The binder covers a patch of the chromosome partitioning protein ParB from Machinavirus, formed by a helical stretch together with nearby strand and loop residues. The design is a minibinder of 82 residues.

Target sequence: MGTYREGPESTVTHRSHDYSVDALLDIAERHSLVQIPVSRIEWILNETTLDDERVKNADTDYPIIVLHEGSLYIVLDGAHRLAKAVAEGRDTIAAKILVPANLPKPVR

Starting binder sequence: QKKATVTIYYLSKNFLLVVATKDGKTKEKVLKFKSRKEKDAAMNAIALAFLKKGNKVEVLDPYGKEYEISPDSDYKVPDDLI

In silico complex, binder last:
């Protein structure tokens, strides 16, 4: 009740394409959980609009979804969880790592 | 013939990512700076240090835009950087 499906579908924009977060989560289920250094991905937060209350309430036990594109790590899902990990001074964060070949067809 | 291909990524929040590939092996190092002035000085100094050793060097932002390397910098490149 009050699920994401009852409202606008969540999407993330990457290189001018929009991707369904639900599709990314489905794909990520098949990927191994890894710990990545926060320092490798922290920079992306300057590219992301964040809500302070959502950062405070984020649950970092849920892995973020990261795109490894070239040498860059980019957050596809979980920016508020990453921001919380940064604010807490964590060295690593749990993630599922996708490569460009793993991306679903964009919705736009 | 033993030259690296070096990419320096100019990242937000005063970060650089230095990536060097030599003989199919890749080394990566993240550097964080206290200011944009320090980051810019470091970017130029590191790029010049690699260029002077005969390496192929490019500096890019995350979107693939290439930056020009300035010839002068007073930043001291760490000895352990590739």
């Amino acid at each position: 009740m009050g699920t994401y499906r009852e409202g606008p579908e969540s999407t993330v924009t990457h290189r001018s394409h929009d991707y369904s977060v639900d599709a990314l989560l489905d794909i990520a289920e098949r990927h191994s959980l890894v710990q990545i250094p926060v320092s490798r991905i922290e920079w992306i937060l300057n590219e992301t609009t964040l809500d302070d209350e959502r950062v405070k309430n984020a649950d970092t036990d849920y892995p973020i979804i990261v795109l490894h594109e070239g040498s860059l790590y980019i957050v596809l899902d979980g920016a508020h969880r990453l921001a919380k990990a940064v604010a807490e001074g964590r060295d690593t964060i749990a993630a599922k790592i996708l490569v460009p070949a793993n991306l679903p067809k964009p919705v736009r | 013939q033993k030259k690296a291909t070096v990419t320096i990524y100019y990242l937000s929040k005063n970060f650089l990512l230095v990536v060097a590939t030599k003989d199919g092996k890749t080394k990566e190092k993240v550097l964080k700076f206290k200011s944009r002035k320090e980051k810019d000085a470091a970017m130029n100094a590191i790029a010049l240090a690699f260029l002077k050793k005969g390496n192929k060097v490019e500096v890019l932002d995350p979107y693939g835009k290439e930056y020009e390397i300035s010839p002068d910098s007073d930043y001291k490149v760490p000895d352990d950087l590739i």

The helical part of the site comprises target S39, R40, E42, W43, N46 and E47, with L72 on a strand and R15 and S71 in loops. Every structure and binding effect described here is computed rather than measured. The starting design, which has no reliably modelled binding mode, is the first running best.

## Variant 1: V30P

V30P increases predicted affinity by a large margin. The model now settles on a defined complex, with binder P30, in strand 3, resting against target S39 and R40. Proline restricts the backbone and offers a compact nonpolar ring, so it may both fix the local shape and fit this part of the helix. This variant becomes the running best.

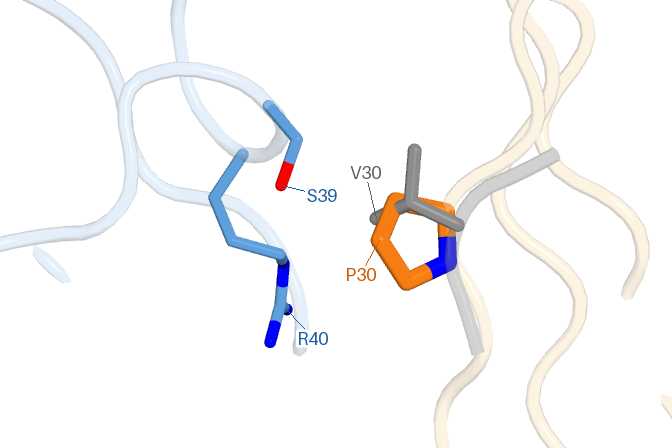
V30P beside target S39 and R40, with the old side chain in gray, the new one in orange and target residues in blue. Each close-up shows one of several predicted models, with close polar atoms joined by dashes; a bond that most other predictions lack is treated as absent in the text.

## Variant 2: K32V

With K32V, predicted affinity decreases sharply. Binder K32, in strand 3, forms a salt bridge with target E42 in the running best, whereas the variant cannot be placed reliably. Valine is short and uncharged, so loss of this charge pair is a likely cause. K32 stays.

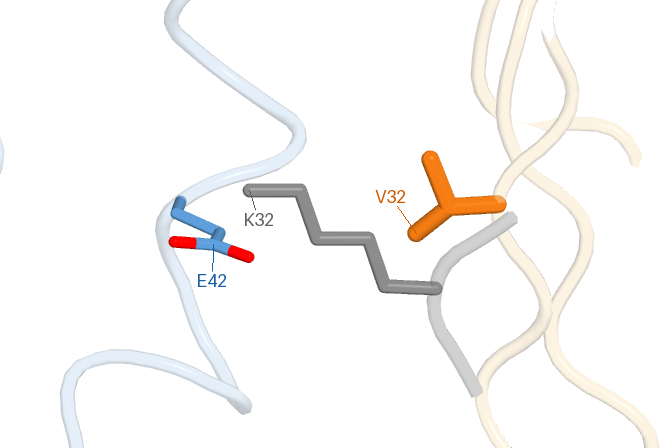
K32V with target E42.

## Variant 3: L11I/Y63P

L11I/Y63P brings a large decrease in predicted affinity. Binder L11, in strand 1, lies against target W43, while loop residue Y63 only grazes target R15 and E47. No dependable complex emerges after the edits. Isoleucine branches closer to the backbone and may fit the tryptophan less well, or proline may distort the loop. The two effects cannot be separated, and neither edit is kept.

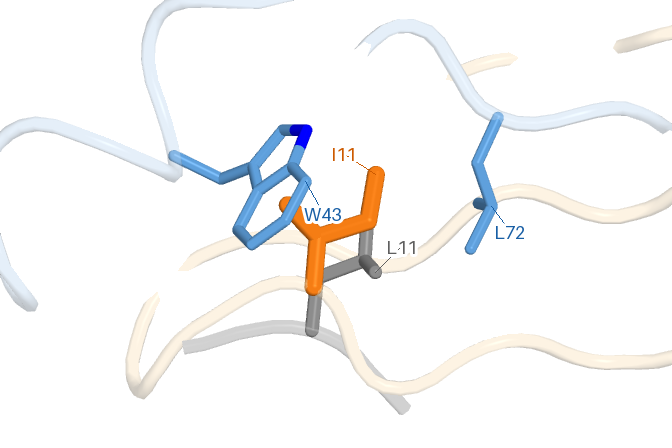
L11I with target W43 and L72, the variant overlaid on the earlier design's pose.

## Variant 4: K13Y/R36E

Predicted affinity increases with K13Y/R36E. Binder position 13, in a loop, lies against target N46 as either lysine or tyrosine, and position 36, in helix 1, has no lasting target contact in either form. Elsewhere, binder N14 gains a hydrogen bond to N46. Binder Y9 leaves target S71, and binder S12 loses its hydrogen bond to the W43 backbone and its contact with E47.

The aromatic ring may help seat the loop against N46, but neither edit is tested alone. Both enter the running best.

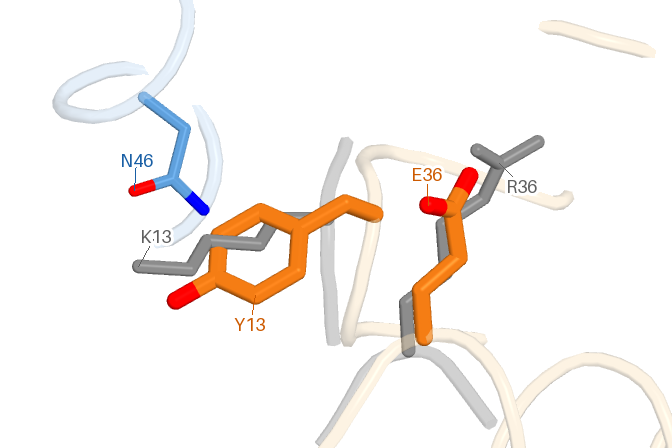
K13Y/R36E with target N46.

## Variant 5: Y13K/P30V/Y63D

For Y13K/P30V/Y63D, predicted affinity decreases steeply. The restored binder K13 still meets target N46, but V30 touches only R40, where proline also reaches S39. Binder D63 turns a glancing contact with target R15 into a salt bridge, which is not enough to rescue the combination. Given variant 1, removing the proline is a plausible contributor, although the other edits may share the cost. The running best is unchanged.

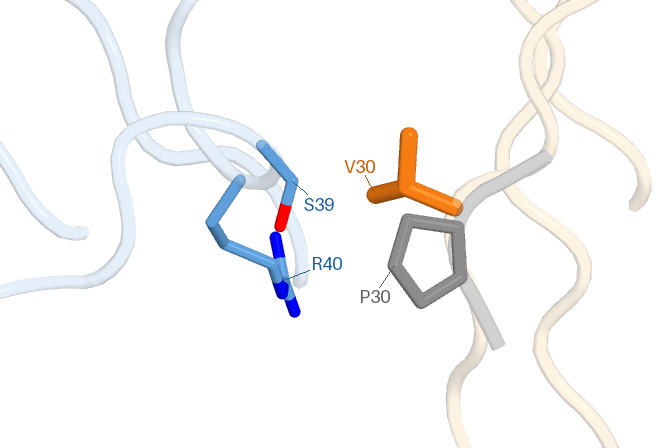
P30V with target S39 and R40.

## Variant 6: Y9W/L11E/N14P

Y9W/L11E/N14P causes a large decrease in predicted affinity. In the running best, binder Y9 and L11 in strand 1 cover target L72 and W43, respectively, and loop residue N14 hydrogen-bonds to target N46. The edits enlarge one side chain, place a charge at a hydrophobic contact and remove a hydrogen-bonding amide. Any of these could explain why the binding mode becomes uncertain, and all are discarded.

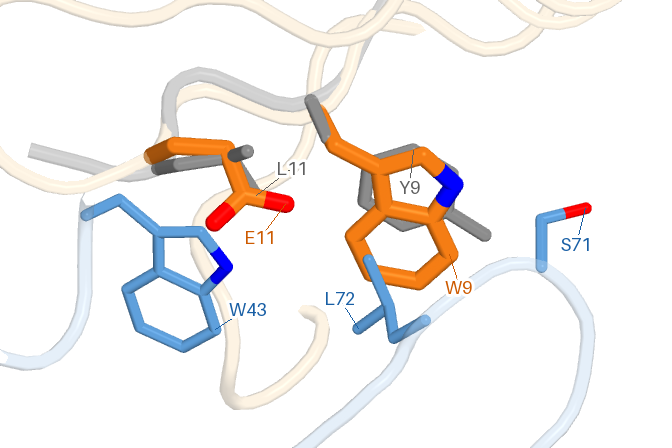
L11E and Y9W with target W43, S71 and L72, superimposed on the earlier design's pose.

## Variant 7: E28I

After E28I, predicted affinity decreases greatly. Binder E28, in strand 3, links two parts of the site through a salt bridge to target R40 and a hydrogen bond to target S71. The isoleucine side chain can make neither, which probably explains why the model finds no convincing placement. E28 is retained.

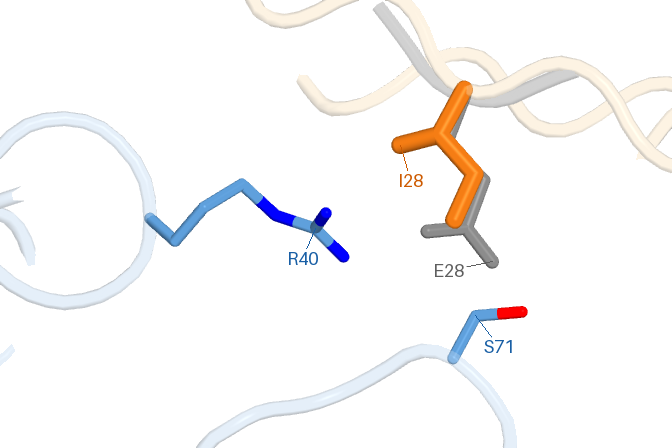
E28I with target R40 and S71, the variant laid over the earlier design's pose.

## Variant 8: F15M/V19R

F15M/V19R decreases predicted affinity substantially. Both positions lie in binder strand 2, where F15 rests on target E42 and W43, and V19 on target S71. The variant lacks a well-defined complex. Methionine gives up a flat, rigid ring, and arginine puts a long, charged chain in place of a small nonpolar one. Either could be responsible, and neither is carried forward.

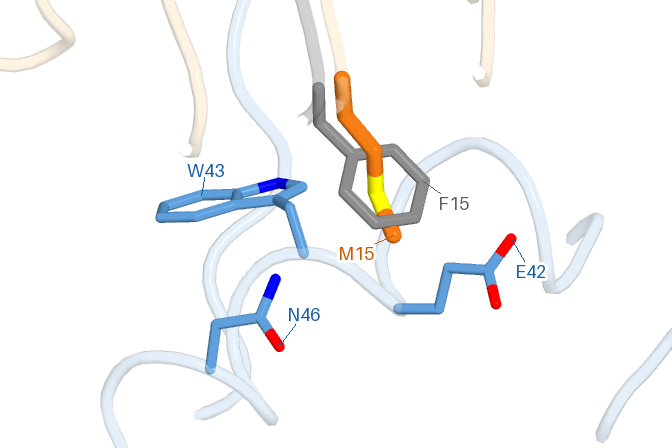
F15M with target E42, W43 and N46.

## Variant 9: K39R/A41S/L60K

With K39R/A41S/L60K, predicted affinity increases. Binder positions 39 and 41, in helix 1, and 60, in strand 4, make no persistent contact with the target before or after. However, binder L17 and E28 both gain packing against target R40. The edits may act indirectly by adjusting how the binder sits, though their individual roles are unknown. This variant takes over as the running best.

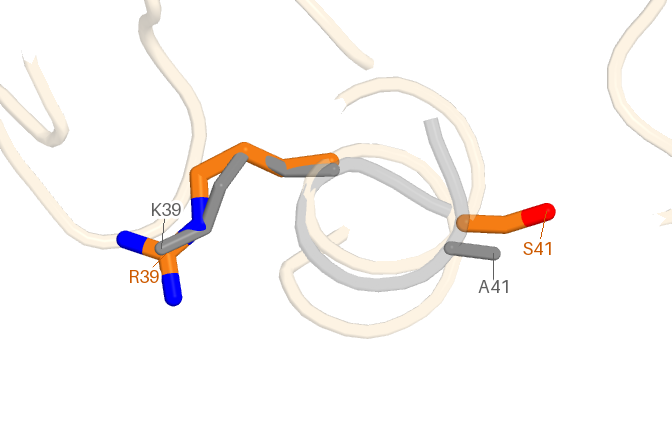
K39R and A41S, with no target residue near enough to be drawn.

## Variant 10: E28Q/K32N

A large decrease in predicted affinity follows E28Q/K32N. On strand 3, binder E28 and K32 lie against target R40 and E42, respectively, and form salt bridges with them; E28 also hydrogen-bonds to target S71. The neutral amides can still form hydrogen bonds, yet the model no longer docks the binder with confidence. Together with variants 2 and 7, this suggests that polarity alone cannot replace the charge pairs. Both edits are dropped.

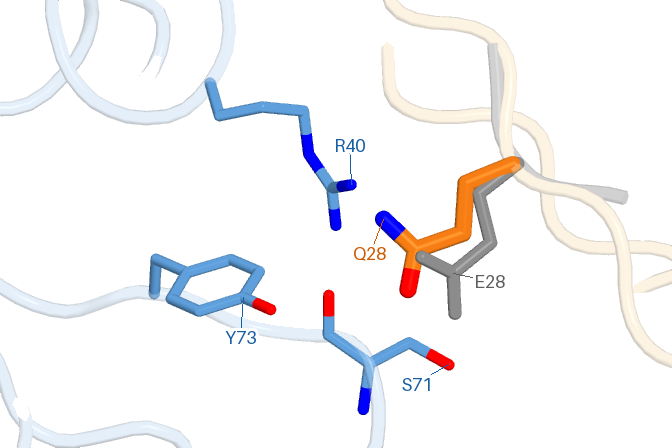
E28Q with target R40, S71 and Y73, overlaid on the earlier design's pose.

## Variant 11: F15L/P62D

Predicted affinity decreases sharply with F15L/P62D. Binder F15 covers target E42 and W43, while loop residue P62 sits against target W43 and L72 and hydrogen-bonds to R15 through its backbone. The variant's placement is unresolved. Both edits remove a ring next to W43, and aspartate adds a charge to a nonpolar patch, so either may disrupt the packing. The running best stands.

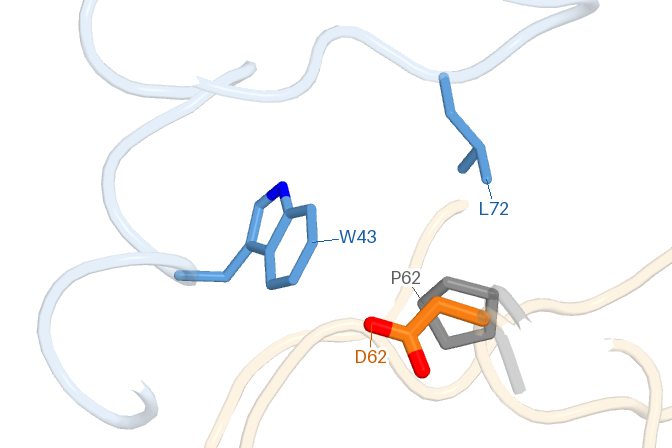
P62D with target W43 and L72, the variant superimposed on the earlier design's pose.

## Variant 12: L11M

L11M decreases predicted affinity. Binder M11 keeps the contact that leucine makes with target W43 and also reaches L72, so the contacts alone do not explain the result. Methionine is more flexible and may fit less snugly despite its longer reach. Leucine is kept.

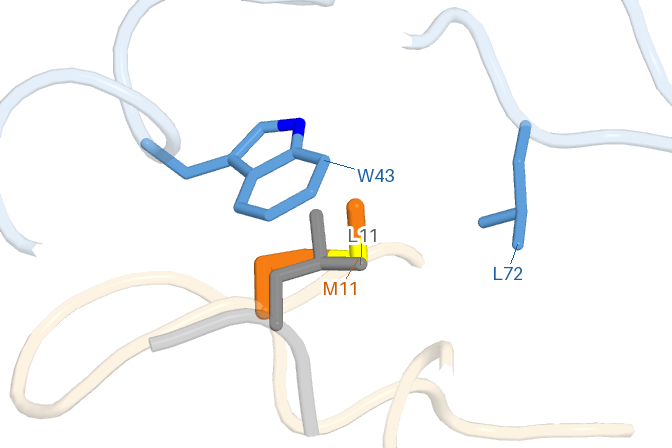
L11M with target W43 and L72.

## Variant 13: L17Q/V19M

For L17Q/V19M, the model gives a large decrease in predicted affinity. On strand 2, binder L17 touches target R40 and S71, and binder V19 also touches S71. No stable binding mode is found for the variant. Glutamine makes one contact polar and methionine adds length to the other. As in variant 8, a longer chain at position 19 may crowd the site, but that edit is not isolated in either case. Neither edit is adopted.

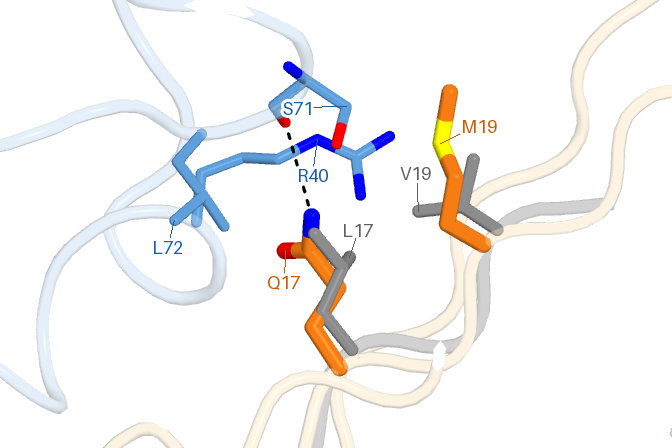
L17Q/V19M with target R40, S71 and L72.

## Variant 14: K29R/D40I

K29R/D40I increases predicted affinity. Neither binder position 29, in strand 3, nor position 40, in helix 1, holds a consistent contact with the target in either form, and binder L17 loses its contact with target R40. The interface offers no clear explanation, so an effect on the binder's own fold is only a possibility. Both edits join the running best.

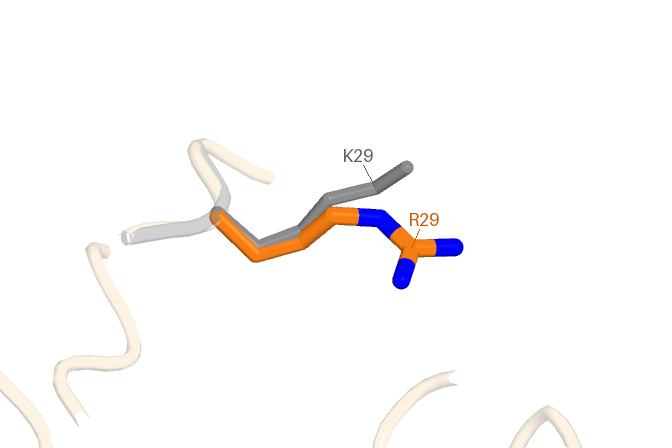
K29R, with no target residue close enough to show.

## Variant 15: L11F/E28Y

With L11F/E28Y, predicted affinity decreases by a wide margin. The edits replace binder L11, which lies on target W43, and binder E28, which engages target R40 and S71, and the complex becomes poorly defined. Tyrosine cannot form the salt bridge to R40, in line with the other replacements of E28. Phenylalanine may also be too bulky beside W43. The variant is set aside.

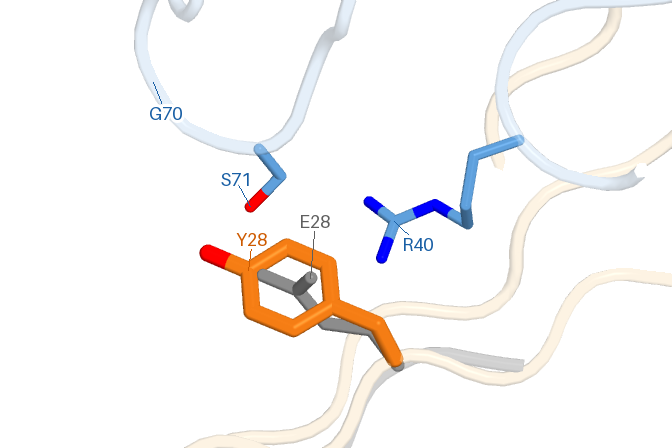
E28Y with target R40, G70 and S71, laid over the earlier design's pose.

## Variant 16: T5D/A49E

T5D/A49E leaves predicted affinity essentially unchanged. Binder positions 5, in strand 1, and 49, in helix 1, have no sustained target contact before or after, which probably explains why the added negative charges are tolerated. The running best remains as it is.

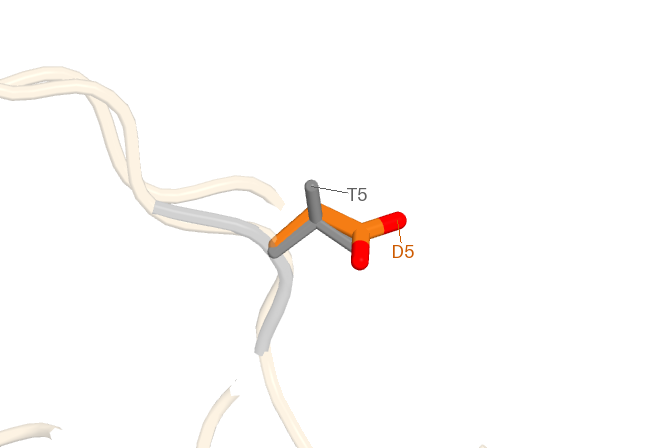
T5D, with no target residue within drawing range.

## The overall best design

Variant 14 is the overall best, carrying K13Y/K29R/V30P/R36E/K39R/D40I/A41S/L60K. Its predicted affinity is far higher than that of the starting design, and its interface is modelled with confidence.

Final binder sequence: QKKATVTIYYLSYNFLLVVATKDGKTKERPLKFKSEKERISAMNAIALAFLKKGNKVEVKDPYGKEYEISPDSDYKVPDDLI

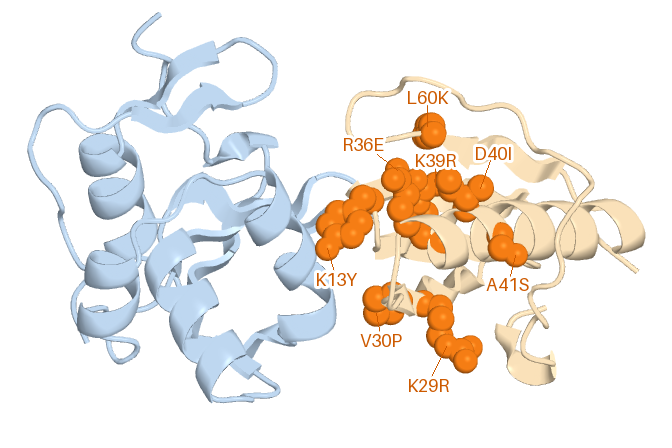
The final complex, with the target in pale blue, the binder in pale orange and side chains that differ from the start as orange spheres.

## What this target wants from a binder

The predictions favor complementary charges on binder strand 3: a glutamate at 28 for target R40 and S71, and a lysine at 32 for target E42. Between them, proline at 30 fits against target S39 and R40. Each of these three choices is supported by a single-edit variant.

Around target W43, the predictions favor nonpolar packing from binder L11, F15 and P62, whose backbone also hydrogen-bonds to target R15. Binder Y9 covers target L72, and the aliphatic L17 and V19 meet target S71. At target N46, binder S12 and N14 supply hydrogen bonds and Y13 adds packing. Apart from the preference for leucine over methionine at 11, these assignments rest on modelled contacts and combined edits, so they are less certain.

The predictions argue against neutralizing binder positions 28 or 32 and, more tentatively, against adding charge beside W43, removing the ring at 15 or lengthening the side chain at 19. An extra contact need not raise predicted affinity, as L11M shows. Positions away from the interface, including several in helix 1, are more tolerant and sometimes accompany predicted gains, provided the charge pairs and nonpolar packing are preserved.